# Designing a minibinder for a bacterial peroxiredoxin

How does a small protein grip a surface where lysines and arginines lie among exposed hydrophobic side chains? Covering nonpolar groups is favourable, but taking water from a charge is costly. Our site, on a bacterial thioredoxin-dependent peroxiredoxin, poses this problem to a helical binder of 87 residues.

Target sequence: MGKKLKPVELGRKVSDFTLEGSGGGTVSLSDYIGKKVIIFFYPKDMTTACTQEACDFRDATEKLSAHNTVIIGISTDDVARHERFIAKYDLPYVLLADPNNQVCEQFGVWQLKKLYGREYMGIVRSTFLINEKGVLIEEWRNIRVKGHVDTVLAAIEAAAKPKSKK

Starting binder: SRRRRRHLRIARILRRMLARRIGLKEISRLLIQILAERPEDTTDEEEAHQLENDTTDLEIRAEPPSTPEYDNELAVVLKNMIDDIEQ

In silico complex, binder last:
């Protein structure tokens, strides 16, 4: 398996990846064929905005599940930290560990960031919707947490409805 | 004003970080940069979004507390600076 994964592209099938996850073992994107997948990338477990984002997705989990949709969170934190984050905030979905930023790079969310004259690489908060066939059908990059999960939920509800006009 | 609302949002976030004594060096650097920089043309939503990103990054880069004595002295200085912003 090569370390470099093909970058994602809207409307194209996402190259498979495998990461260690909460609950033990590994998770591959291909495990979810037949379901819609929301992947949200966030900078760091237990930070204020990331916690609000994770809780917003938690509160939407039942509605998303009713639309055959699962949620996956990805950060560069290790599994042990993910387990603590899950336990503290009762998160009902898997968190995947990308400590080498390989999958973050595949999704184009590992970027140069600046904070008052300092530069470093980090995750740009982003969310992706992958359909039942593994195709990327929506992306939201550089998002603000306020209102974001409602926007994602609305897109899932629209995509799941059998309205075929256009 | 927009600048006043921005300063109050920043002060609330920094006060929470200060109360936990996490990232004291980062808090001081942010305060210095905010106080030295002139506001720029941005919408309130753009400022709130950038502040969200900046404070997340500050939390990531925070260092664990050092000795209690040194941290207490720095924390008093920072508290006074934050209080001045809120006036």
């Amino acid at each position: 398996m090569g370390k470099k994964l093909k970058p994602v592209e809207l409307g194209r099938k996402v190259s498979d990846f495998t990461l260690e996850g909460s609950g033990g073992g590994t998770v591959s994107l291909s495990d979810y064929i037949g379901k819609k997948v929301i992947i949200f990338f966030y900078p760091k477990d237990m930070t204020t905005a990331c916690t609000q984002e994770a809780c917003d997705f938690r509160d939407a989990t039942e509605k998303l599940s009713a639309h055959n949709t699962v949620i996956i969170g990805i950060s560069t934190d290790d599994v042990a930290r993910h387990e603590r984050f899950i336990a503290k905030y009762d998160l009902p979905y898997v968190l995947l560990a990308d400590p080498n930023n390989q999958v973050c790079e595949q999704f184009g969310v590992w970027q140069l960031k600046k904070l008052y004259g300092r530069e470093y690489m980090g995750i740009v908060r982003s969310t992706f919707l992958i359909n039942e066939k593994g195709v990327l059908i929506e992306e939201w990059r550089n998002i603000r947490v306020k209102g974001h999960v409602d926007t994602v939920l609305a897109a899932i509800e629209a995509a799941a409805k059998p309205k075929s006009k256009k | 004003s927009r600048r006043r609302r921005r300063h109050l949002r920043i002060a609330r976030i920094l006060r929470r970080m200060l109360a936990r004594r996490i990232g004291l060096k980062e808090i001081s650097r942010l305060l210095i940069q905010i106080l030295a920089e002139r506001p720029e043309d941005t919408t309130d939503e753009e400022e709130a979004h950038q502040l969200e990103n900046d404070t997340t990054d500050l939390e990531i880069r925070a260092e664990p507390p050092s000795t209690p004595e040194y941290d207490n002295e720095l924390a008093v200085v920072l508290k006074n600076m934050i209080d001045d912003i809120e006036q």

Every structure and binding outcome here is computed, and none is measured. Each variant is made from the template, the best design so far. Residues belong to the binder unless marked as the target's.

## 1. Glu45Ser, Asp57Leu, Ile60His, Arg61Asp

In helix 3, Glu45 grazes target Arg144, and Ile60 rests against target Pro43 and Lys44. Asp57 pairs with target Lys113 and hydrogen-bonds to target Tyr120, which Arg61 also touches, near target Arg118. After these changes, how well does the binder bind?

Prediction: Probably far less well. No reliable pose emerges, and no single change can be blamed.

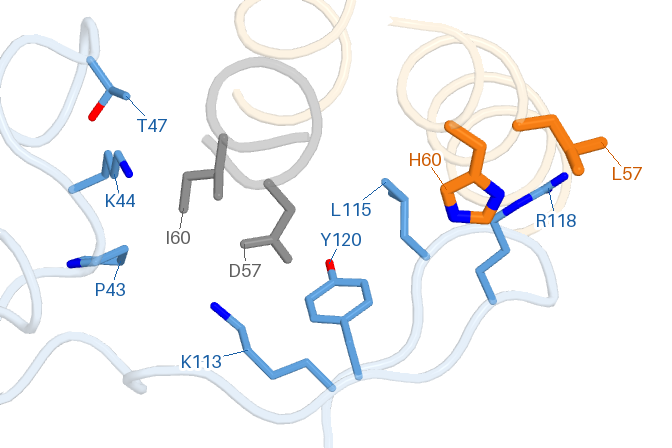
Ile60His and Asp57Leu overlaid on the template's pose near target Pro43, Lys44, Lys113 and Tyr120, with old side chains gray, new ones orange and target residues blue. Only one of the repeated predictions is pictured each time, with dashes for its possible hydrogen bonds; some don't hold up in repeat predictions, and the text doesn't count them.

## 2. Ile60Asp

Ile60 covers target Pro43 and Lys44. Does aspartate here make a better binder?

Prediction: No, a much worse one, with no dependable pose. A carboxylate is probably a poor partner for the proline ring and the lysine's hydrocarbon stem, despite the positive charge nearby.

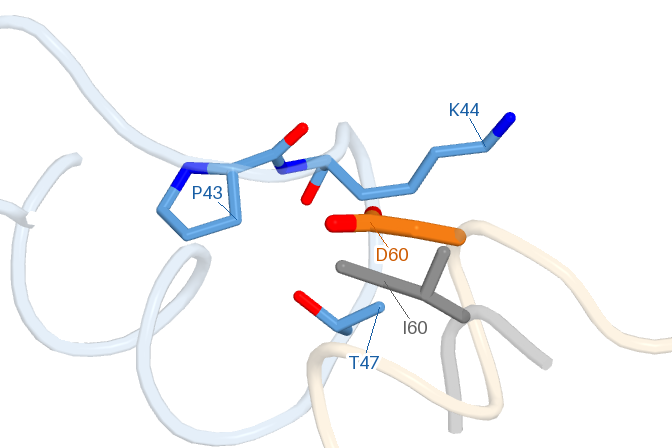
Ile60Asp overlaid on the template's pose beside target Pro43, Lys44 and Thr47.

## 3. Gln33Asn, Ile34Leu, Glu37Arg, Leu58Lys

In helix 2, Gln33 touches target Tyr116, while Ile34 and Glu37 lack steady partners. In helix 3, Leu58 meets target Leu115. Would this variant bind better or worse than the template?

Prediction: Far worse. Its placement is uncertain, though adding positive charge near a basic surface may contribute.

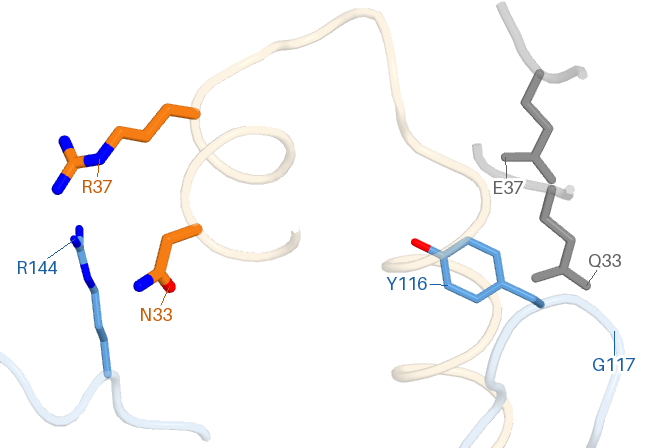
Glu37Arg and Gln33Asn overlaid on the template's pose, with target Tyr116 and Arg144.

## 4. Gln33Leu, Leu58Thr

Gln33 and Leu58 lie against target Tyr116 and Leu115, respectively. How do these replacements affect the thermodynamic favourability of binding?

Prediction: It goes down. Without a trustworthy pose, contacts cannot tell us why.

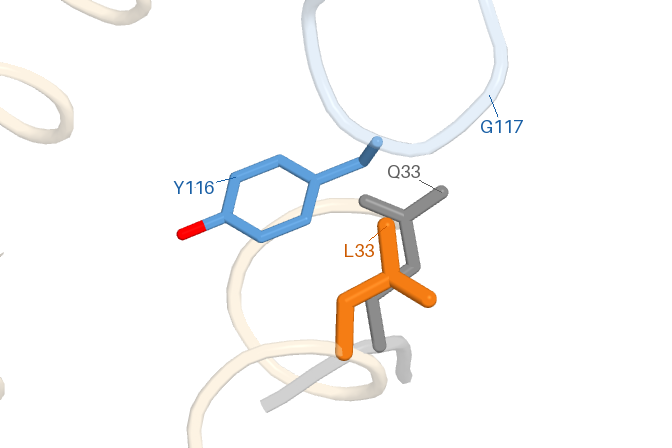
Gln33Leu overlaid on the template's pose near target Tyr116 and Gly117.

## 5. Arg61Phe, Glu73Gln

Arg61 touches target Tyr120 and sits near the like charge of target Arg118. Glu73, in helix 4, has no steady contact. After both changes, how well does the binder bind?

Prediction: Probably better than before, and this becomes the template. Phe61 nestles against target Leu115 and Tyr120. Leu35 replaces Leu30 and Gln33 on target Tyr116, Glu63 pairs with target Arg81, and Val77 reaches target Leu115. Trading repulsion for hydrophobic contact is a plausible reason, although neither change is tested alone.

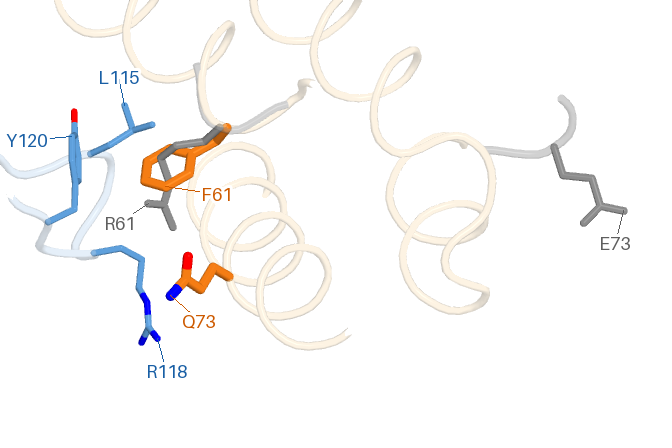
Arg61Phe and Glu73Gln, with target Leu115, Arg118 and Tyr120.

## 6. His49Gln

His49, in helix 3, lies along target Asn142, Ile143 and Arg144, hydrogen-bonding to the backbone of the first two. Does glutamine make a better binder?

Prediction: No, about the same, so the template stays. Gln49 bonds to the backbone and side chain of target Asn142, and Ala48 meets target Arg144, perhaps offsetting the lost contacts.

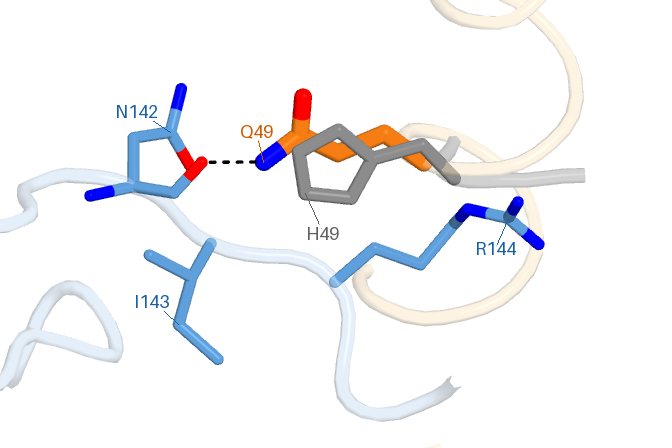
His49Gln beside target Asn142, Ile143 and Arg144.

## 7. Ala48Thr

In the template's helix 3, Ala48 only brushes target Arg144. Would the threonine variant bind better or worse?

Prediction: Neither; about the same. Threonine also just skims that arginine, apparently adding little, and is not kept.

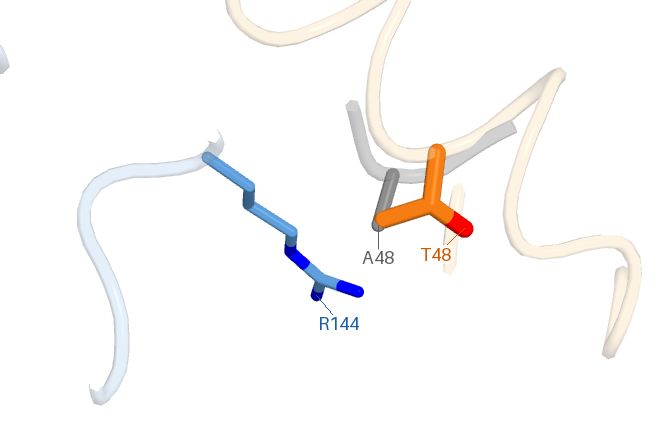
Ala48Thr beside target Arg144.

## 8. Arg2Pro, His49Gln, Glu52Leu, Leu58Ala

Arg2, in helix 1, has no steady contact. His49 lines target Asn142 through Arg144, and Leu58 meets target Leu115. Glu52, in helix 3, pairs with target Arg125 and touches target Ala49, Arg144 and Val145, hydrogen-bonding to the valine's backbone. How is the favourability of binding affected?

Prediction: It falls steeply, leaving no credible pose. Losing Glu52's polar contacts is a suspect, but is not isolated.

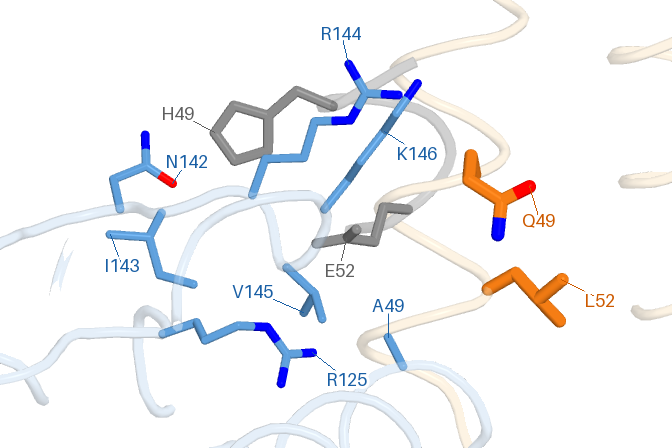
Glu52Leu and His49Gln overlaid on the template's pose near target Arg125, Asn142 and Val145.

## 9. Leu35Ile, Glu52Ser, Asp57Asn, Ile60Gln

Leu35, in helix 2, touches target Tyr116. Glu52 and Asp57 pair with target Arg125 and Lys113, respectively, and Ile60 covers target Pro43 and Lys44. After these changes, how well does the binder bind?

Prediction: Probably much less well. Ile35 scarcely reaches target Tyr116, Ser52 has no steady partner, Asn57 hydrogen-bonds without a salt bridge, and Gln60 leaves target Pro43. Lost charge pairs and looser packing likely add up.

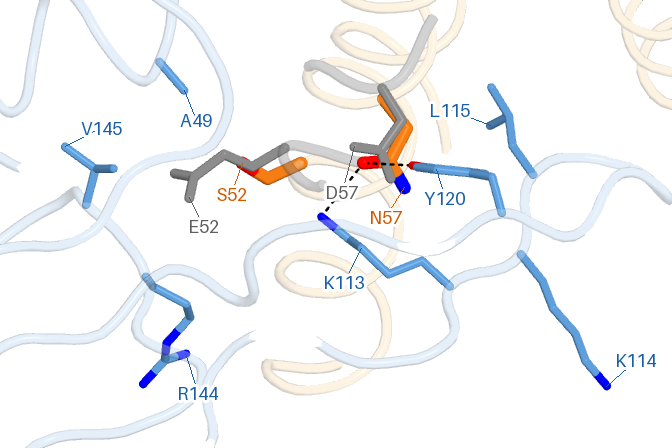
Asp57Asn and Glu52Ser, with target Lys113, Tyr120, Arg144 and Val145.

## 10. Glu59Leu

Glu59, in helix 3, touches target Thr47 and Thr48, hydrogen-bonding to the latter's backbone and side chain. Does leucine make a better binder?

Prediction: No, it is about the same, and is not kept. Leu59 still touches target Thr47, and Glu63 gains a salt bridge to target Lys44. The lost hydrogen bonds may be offset, or worth little against competing water.

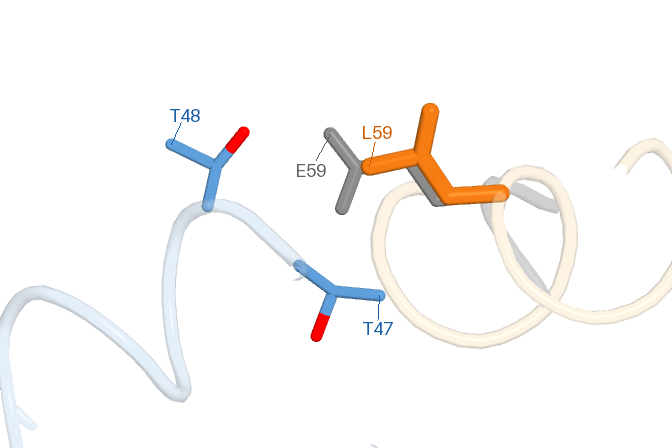
Glu59Leu beside target Thr47 and Thr48.

## 11. Leu58Ala, Glu59Lys, Glu63Gln, Val77Ala

Leu58 meets target Leu115, Glu59 bonds to target Thr48, and Glu63, in helix 3, pairs with target Arg81. Val77, in helix 4, contacts target Leu115 and Arg118. Would this variant bind better or worse than the template?

Prediction: Much worse, with no convincing pose. Smaller hydrophobic side chains and a more positive charge could both contribute.

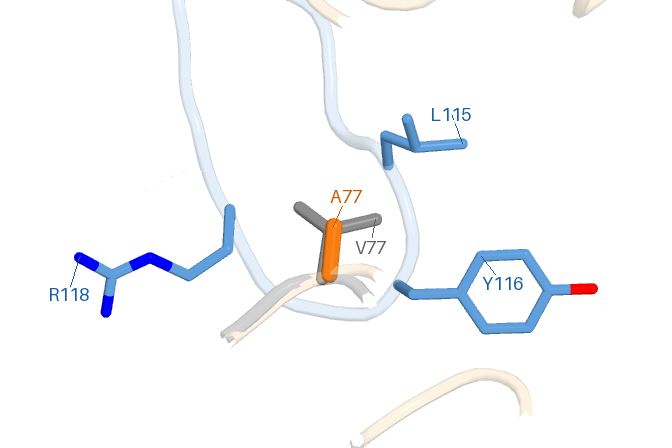
Val77Ala overlaid on the template's pose near target Leu115, Tyr116 and Arg118.

## 12. Glu63Asp, Val77Glu

Glu63 pairs with target Arg81, while Val77 leans on target Leu115 and Arg118. What happens to the favourability of binding?

Prediction: It goes down. Asp63 keeps its salt bridge, and Glu77 gains one with target Arg118 but leaves target Leu115. The new pair may not repay the lost hydrophobic contact, though the shorter Asp63 could also matter.

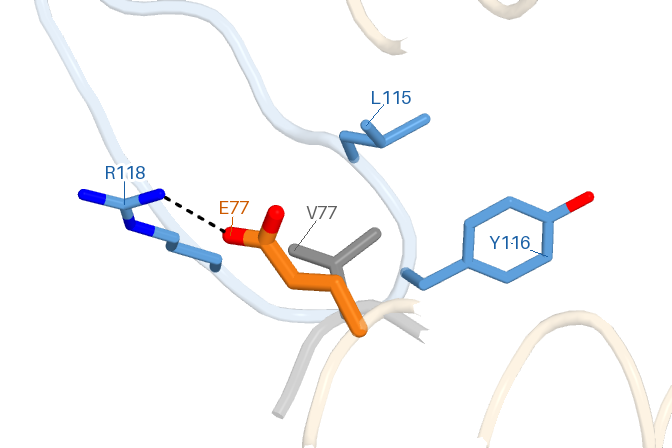
Val77Glu near target Leu115, Tyr116 and Arg118.

## 13. Pro64Glu

Pro64, in the loop after helix 3, makes no lasting target contact. With glutamate here, how well does the binder bind?

Prediction: Probably far better, and this becomes the template. Glu64 forms a salt bridge with target Arg118, and Asp84 hydrogen-bonds to target Tyr116. Leu35 leaves that tyrosine, while Leu58 and Phe61 ease off target Leu115. The new charge pair likely drives the gain, though removing proline may also free the loop.

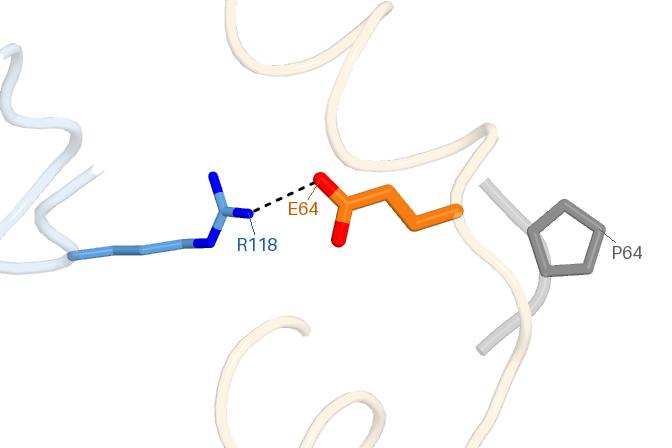
Pro64Glu beside target Arg118, with the old binder overlaid on the new pose.

## 14. Thr43Asp

Thr43, in the loop before helix 3, has no steady partner on the target. Does aspartate make a better binder?

Prediction: No, much the same, so the template stays. Asp43 finds no partner either, suggesting that unpaired negative charge adds little here.

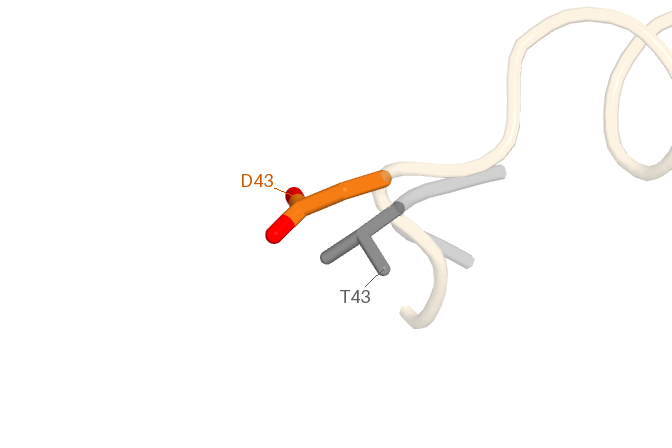
Thr43Asp, with no target residue close enough to draw.

## 15. Pro39Leu, Thr43Asp, Leu58Ala, Glu59Gln

Pro39, in helix 2, grazes target Arg144, and Thr43 has no partner. Leu58 now only brushes target Leu115, and Glu59 bonds to target Thr48. Would this variant bind better or worse than the template?

Prediction: Better, and all four changes are kept. Ala58 fits against target Leu115 and Gln59 preserves the hydrogen bonds, while Leu39 and Asp43 add no contacts. Glu52 switches its salt bridge from target Arg125 to target Arg144, which Ala48 now meets, and Asp54 replaces Asp84 in bonding to target Tyr116. Helix 3 may be seated better, but no single change earns the credit.

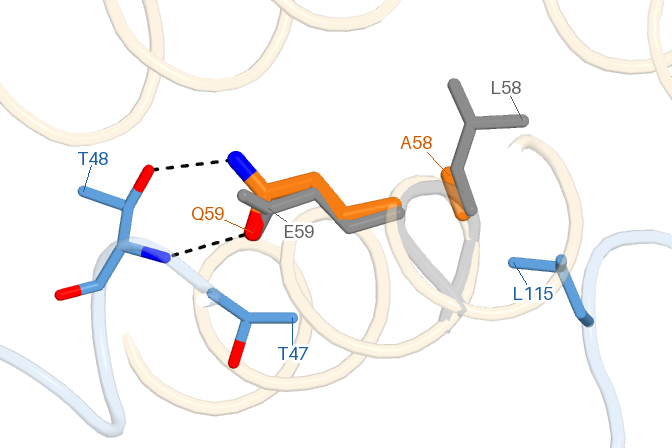
Glu59Gln and Leu58Ala, with target Thr47, Thr48 and Leu115.

## What this target wants

Variant 15 is the best design, predicted to bind far better than the start. It carries Pro39Leu, Thr43Asp, Leu58Ala, Glu59Gln, Arg61Phe, Pro64Glu and Glu73Gln.

Final binder: SRRRRRHLRIARILRRMLARRIGLKEISRLLIQILAERLEDTDDEEEAHQLENDTTDAQIFAEEPSTPEYDNQLAVVLKNMIDDIEQ

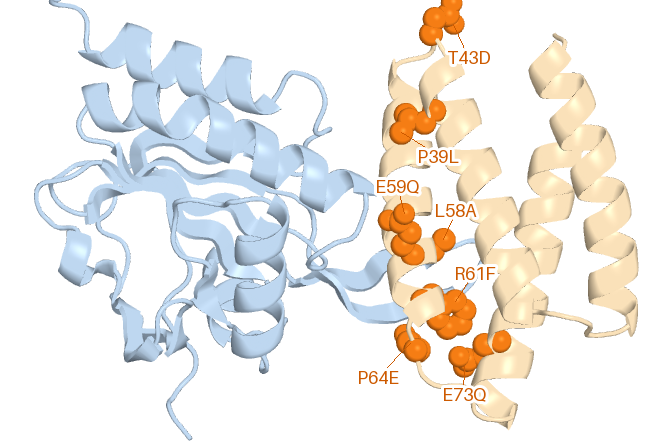
The final complex, with the target pale blue, the binder pale orange and side chains that differ from the start as orange spheres.

The predictions favour acids placed to meet particular bases: Glu45 and Glu52 at target Arg144, Asp57 at target Lys113, Glu63 at target Arg81, and Glu64 at target Arg118. Only Glu64's benefit is isolated.

They also favour nonpolar side chains between those charges: Ile60 on target Pro43 and Lys44, and Ala58, Phe61 and Val77 around target Leu115. Polar contacts complete the modelled interface, with His49 on the target's backbone, Thr56 at target Arg125, and Asp54 and Asn80 at target Tyr116. Position 49 tolerates glutamine, and position 59 leucine.

Above all, the predictions argue against aspartate at 60. More tentatively, since these changes come in groups, they discourage removing the acids at 52 and 57, putting a charge at 77, and adding positive charge near this basic surface.